Client: The target is a glutathione transferase from Ditylenchus: MRARTGLAGKDDWEQAKVDEFADFHKDVQSKFHDFIFPADMAKSPEMASGAMKVAEEMFPYYERQLNTSADSGLLFPSITWADFAVADFFETIQQAYPIMWAGFPKLEEYRNKVHSLPQLSGYLHQRKVTPN

The starting nanobody, numbered sequentially like the target, is: DVQLQASGGGSVQAGGSLRLSCVASQNLPESAILGWYRQVPGSQRERVALIHRQQIVYAGSVEGRFTISRDNAKNSIYLQMNNLKPEDSAVYYCRAESKKVYWGQGTQVTVSS

Consultant: Every structure and binding outcome here is a computed prediction, not a laboratory measurement.

Client: In the first trial, is the binder's Leu50Tyr change worth pursuing?

Consultant: Not for binding, which is predicted to be about the same. Leu50, in CDR2, rests against the target's Ile99. With tyrosine the nanobody docks differently, touching the target's Trp13 and hydrogen-bonding to its backbone. That brings no advantage, so we keep the starting design.

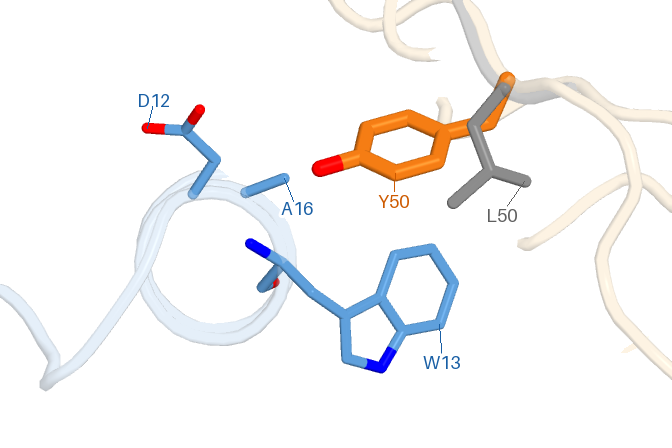
Leu50Tyr near the target's Asp12, Trp13 and Ala16, with the old binder laid onto the new pose (old side chain gray, new orange, target residues blue). Dashes in these pictures mark polar contacts in a single prediction; the text goes by what most predictions agree on, which may be fewer bonds.

Client: Is Gln55Arg likely to be harmful?

Consultant: Yes, it is predicted to bind worse. Gln55, in CDR2, hydrogen-bonds to the backbone of the target's Ala96 and lies against Tyr97 and Ile99. The variant has no reliable placement, perhaps because the longer, charged arginine cannot reproduce that fit.

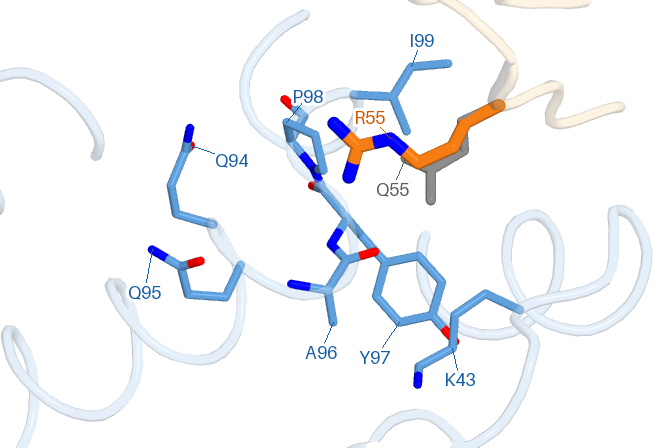
Gln55Arg laid onto the earlier pose, near the target's Ala96, Tyr97 and Ile99.

Client: How would you describe the impact of Leu50Gly/Glu97Met?

Consultant: Negative, most likely, and the docking becomes uncertain. Glycine removes the side chain that meets the target's Ile99, while methionine removes a CDR3 negative charge near the target's Glu108. Lost packing might outweigh any relief from repulsion, but this trial cannot separate the two.

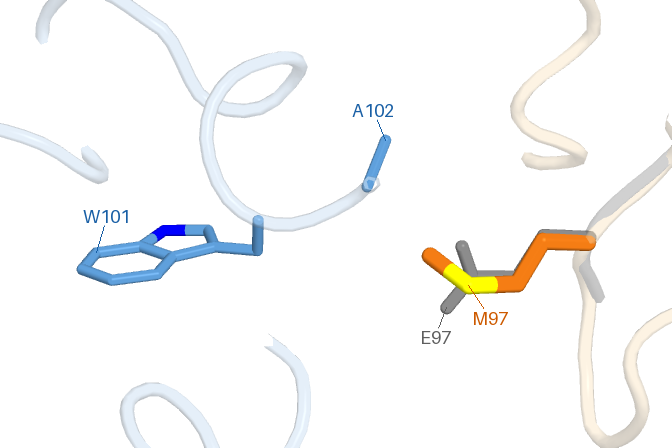
Glu97Met laid onto the earlier pose, near the target's Trp101 and Ala102.

Client: Is binding better after Ile51Asn, or not?

Consultant: It is predicted to be worse, with no dependable pose. Ile51, in CDR2, only grazes the target's Ile99, so contacts explain little. Its hydrophobic side chain may help support the loop.

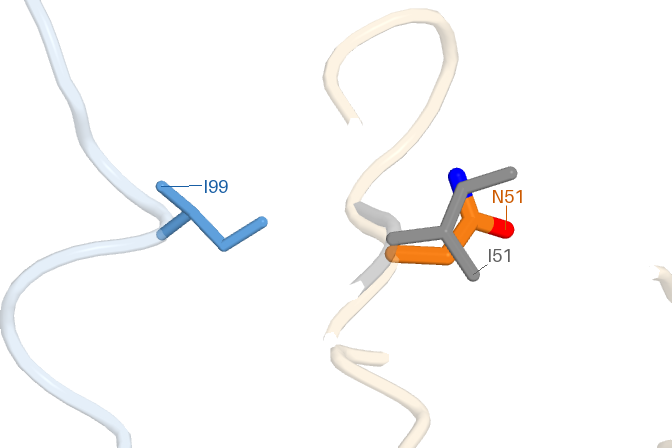
Ile51Asn beside the target's Ile99.

Client: What happens to affinity when Val57Thr is introduced?

Consultant: Predicted affinity falls, and the pose is no longer clear. Val57, in CDR2, nestles among the target's Ala48, Ser49, Met52 and Ile99. Threonine has nearly the same shape but swaps a methyl for a hydroxyl, which probably suits this largely nonpolar patch poorly.

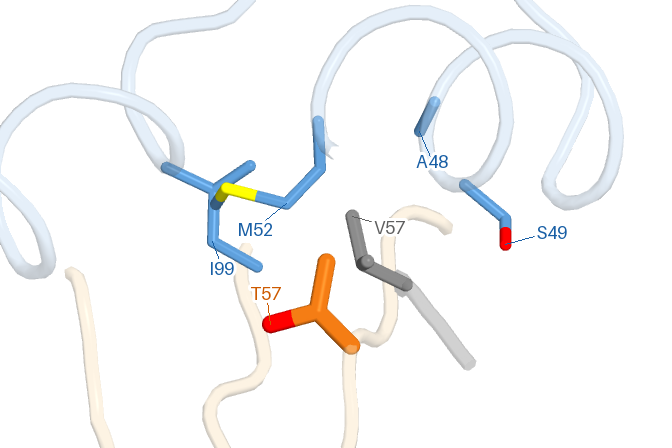
Val57Thr with the target's Ala48, Ser49, Met52 and Ile99.

Client: Would Ile33Ala/Arg95Met disrupt binding?

Consultant: Yes, binding is expected to suffer, and no convincing complex emerges. Ile33, in CDR1, presses against the target's Ile99, which alanine would struggle to reach. Arg95, in CDR3, just brushes the target's Ala102. Either change could be responsible.

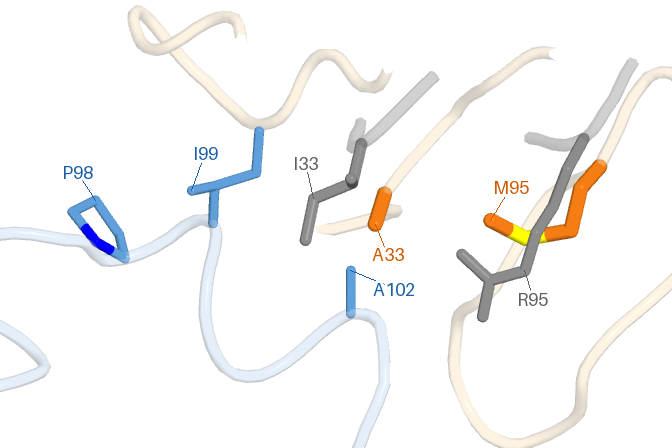
Ile33Ala/Arg95Met near the target's Pro98, Ile99 and Ala102.

Client: Is Ile33Arg/Ile51Lys worth pursuing?

Consultant: No, it is predicted to bind worse, without a settled pose. Both isoleucines lie by the target's Ile99, although Ile51 makes only light contact. Two positive charges may be costly beside that hydrophobic residue, but I cannot divide the blame.

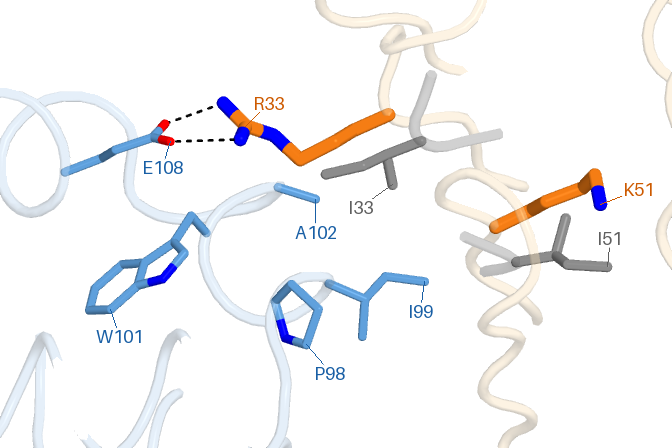
Ile33Arg/Ile51Lys near the target's Pro98, Ile99, Trp101, Ala102 and Glu108.

Client: Is Arg95Tyr likely to be harmful?

Consultant: Yes, likely harmful, and the variant cannot be placed with confidence. Arginine's faint contact with the target's Ala102 does not explain the loss. The starting design remains the best design so far.

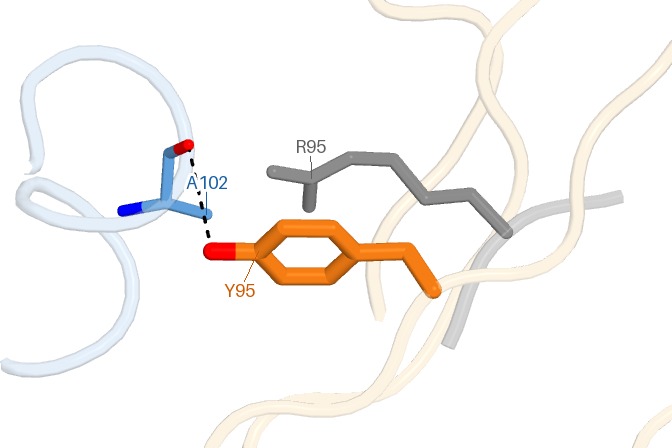
Arg95Tyr beside the target's Ala102.

Client: How would you describe the impact of His52Leu?

Consultant: Strongly positive, by the prediction. This CDR2 position touches the target's Pro98 and Ile99 both before and after. With the partners unchanged, the gain plausibly comes from chemistry: leucine matches those nonpolar surfaces without burying histidine's polar nitrogens. This becomes the best design so far.

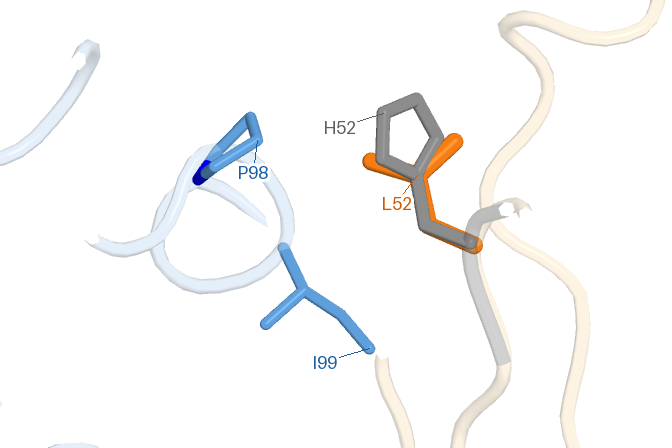
His52Leu with the target's Pro98 and Ile99.

Client: On that design, is binding better after Gln55Ile, or not?

Consultant: It is predicted to be far worse, with no trustworthy pose. Gln55 now hydrogen-bonds to the target's backbone at both Ala96 and Ile99, while still lying against Tyr97 and Ile99. Isoleucine's side chain cannot make those bonds. Since arginine also fares badly, the site seems to favor glutamine's particular reach and neutral amide.

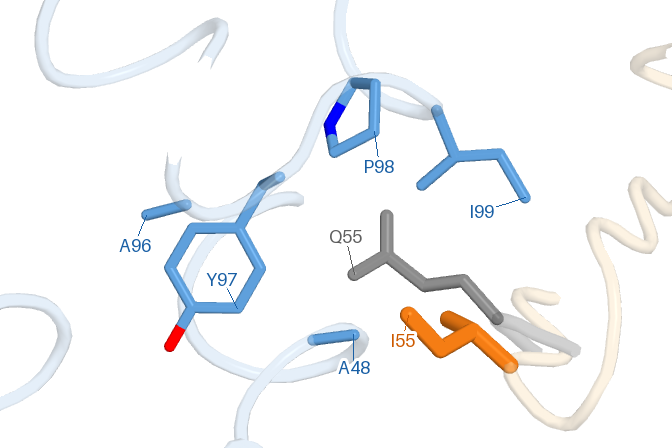
Gln55Ile near the target's Ala48, Ala96, Tyr97, Pro98 and Ile99.

Client: What happens to affinity with Gln54Asp?

Consultant: Predicted affinity rises. Neither side chain makes a lasting contact with the target from this CDR2 position, so the contacts do not tell us why. Asp54 joins Leu52 in the best design so far.

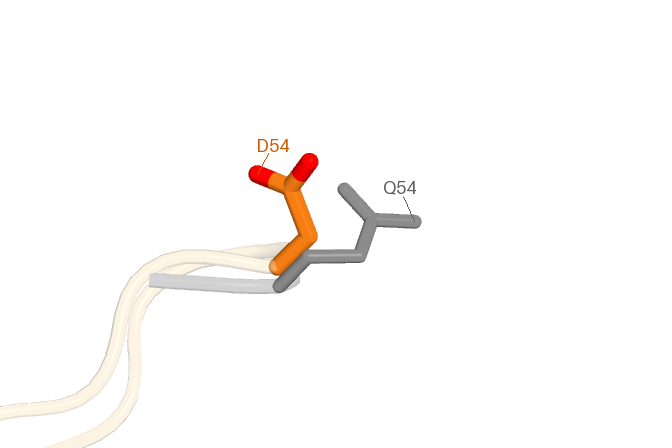
Gln54Asp, with no target residue close enough to be drawn.

Client: Would Glu97Lys/Val101Ile disrupt binding?

Consultant: No, it enhances predicted binding, and both CDR3 changes are carried forward. Glu97 hydrogen-bonds to the backbone of the target's Gly103. Lysine instead lies along the target's Trp101 and Pro105 and forms a salt bridge with Glu108. The binder's Val101 has no consistent contact, while isoleucine there skims Pro105.

Other contacts appear too: the binder's Ile33 meets the target's Trp101, Leu50 reaches Ala102, and Arg95 hydrogen-bonds to Ala102's backbone. The salt bridge is an appealing explanation, but this trial alone cannot credit either change.

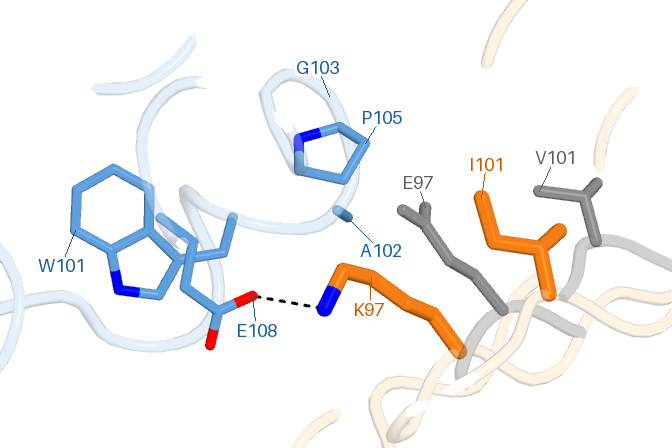
Glu97Lys/Val101Ile with the target's Trp101, Ala102, Gly103, Pro105 and Glu108.

Client: Is Ile33Val/Gln55Tyr worth pursuing?

Consultant: No, predicted binding is much worse, and the docking is unresolved. Ile33 now touches the target's Ile99, Trp101 and Ala102, and valine offers one carbon less to cover them. Tyrosine replaces the Gln55 amide that bonds to the target's backbone. Both could matter, and neither is isolated.

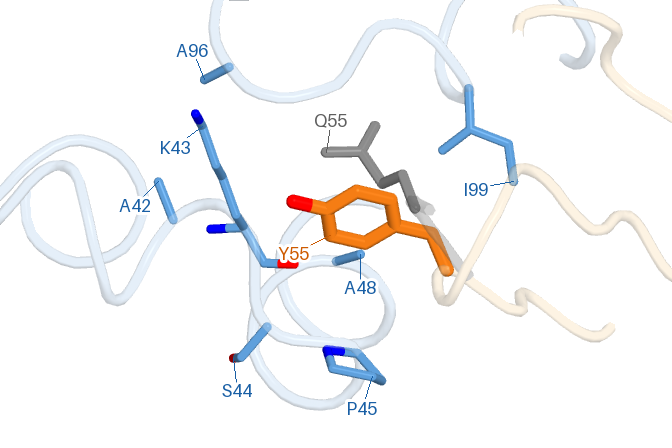
Gln55Tyr near the target's Lys43, Pro45, Ala48, Ala96 and Ile99.

Client: Is Lys97Glu, with the binder's Ile101 kept, likely to be harmful?

Consultant: Yes, it is predicted to weaken binding. The salt bridge to the target's Glu108 disappears, and glutamate only brushes Trp101, Ala102, Gly103 and Pro105. The binder's Ile33 also loses the target's Trp101, and Arg95 loses its bond to Ala102. This isolates a benefit from lysine, probably through both its charge and its long hydrocarbon stem. Lys97 stays.

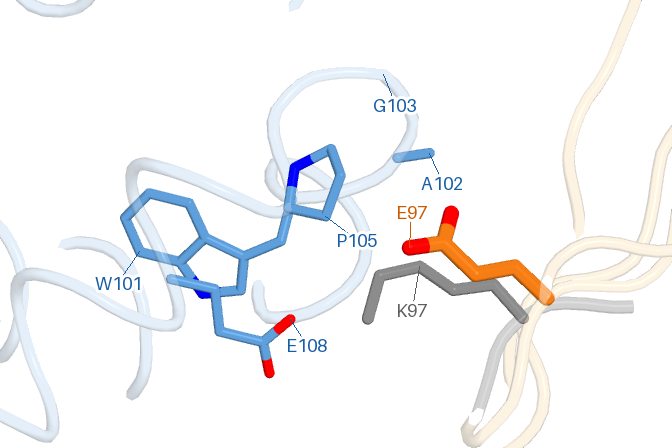
Lys97Glu with the target's Trp101, Ala102, Gly103, Pro105 and Glu108.

Client: How would you describe the impact of Leu50Ala?

Consultant: Strongly negative, according to the prediction. Leucine spans the target's Ile99 and Ala102, whereas alanine keeps only Ile99. The binder's Ile33 also loses its packing with the target's Trp101, and Lys97 with Trp101 and Pro105. Bulk at position 50 seems to help seat the neighboring loops. That fits the loss in the glycine-containing variant, while tyrosine holds level in a different pose.

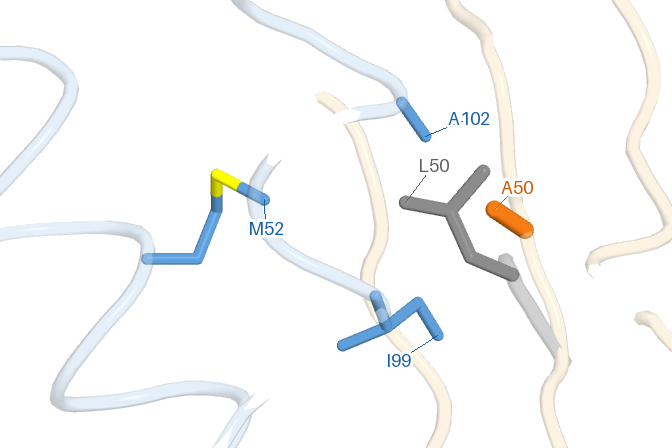
Leu50Ala near the target's Met52, Ile99 and Ala102.

Client: Is binding better after Ile33Arg/Ile101Val, or not?

Consultant: It is expected to be far worse, with no credible pose. Arginine puts a charge where Ile33 meets the target's Ile99, Trp101 and Ala102. Valine undoes the change that gives a light touch on Pro105. I suspect the arginine more, but the pair leaves that unproven.

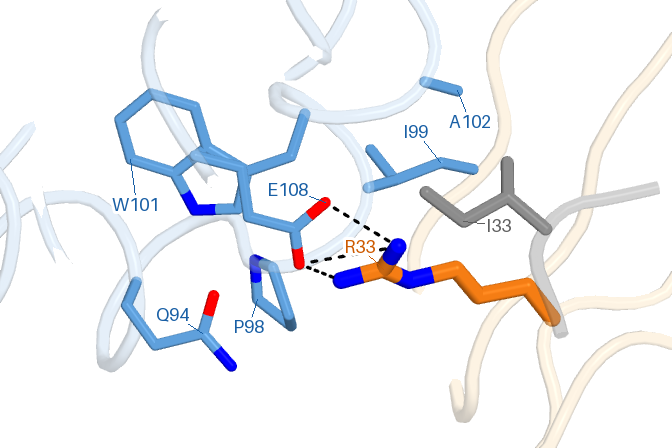
Ile33Arg near the target's Pro98, Ile99, Trp101, Ala102 and Glu108.

Client: Which design is best overall?

Consultant: The one carrying His52Leu/Gln54Asp/Glu97Lys/Val101Ile. It is predicted to bind far better than the start, with a confidently modelled interface.

Its sequence is: DVQLQASGGGSVQAGGSLRLSCVASQNLPESAILGWYRQVPGSQRERVALILRDQIVYAGSVEGRFTISRDNAKNSIYLQMNNLKPEDSAVYYCRAKSKKIYWGQGTQVTVSS

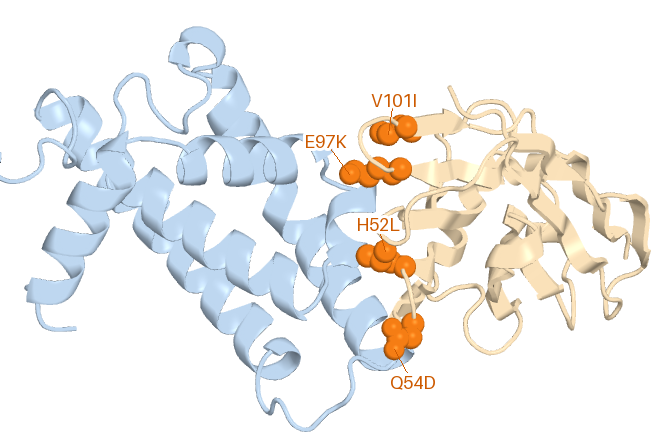
The whole final complex, with the target pale blue, the binder pale orange and side chains that differ from the start as orange spheres.

Client: What does this target want from a binder?

Consultant: The predictions favor a hydrophobic cluster around the target's Ile99, supplied by the binder's Ile33, Leu50, Leu52 and Val57. The case for Ile33 rests on its contacts and on paired changes only. Around that cluster, they favor Gln55 for bonding to the target's Ala96 and Ile99 backbone, and Lys97 for lying along Trp101 and Pro105 and pairing with Glu108. Keeping the binder's Ile51 and Arg95 is also favored, with Arg95 bonding to the target's Ala102 backbone.

Two further anchors are modelled but untested: the binder's framework Arg47 lies against the target's Met52 and forms a salt bridge with Glu56, and the binder's Tyr58 backbone hydrogen-bonds to the target's Ser49. Asp54 helps for reasons the contacts leave open, and the separate value of the binder's Ile101 is unknown.

The predictions argue against shrinking Leu50, adding polarity to the hydrophobic cluster, giving up Gln55's amide, or placing a negative charge at position 97, near the target's Glu108.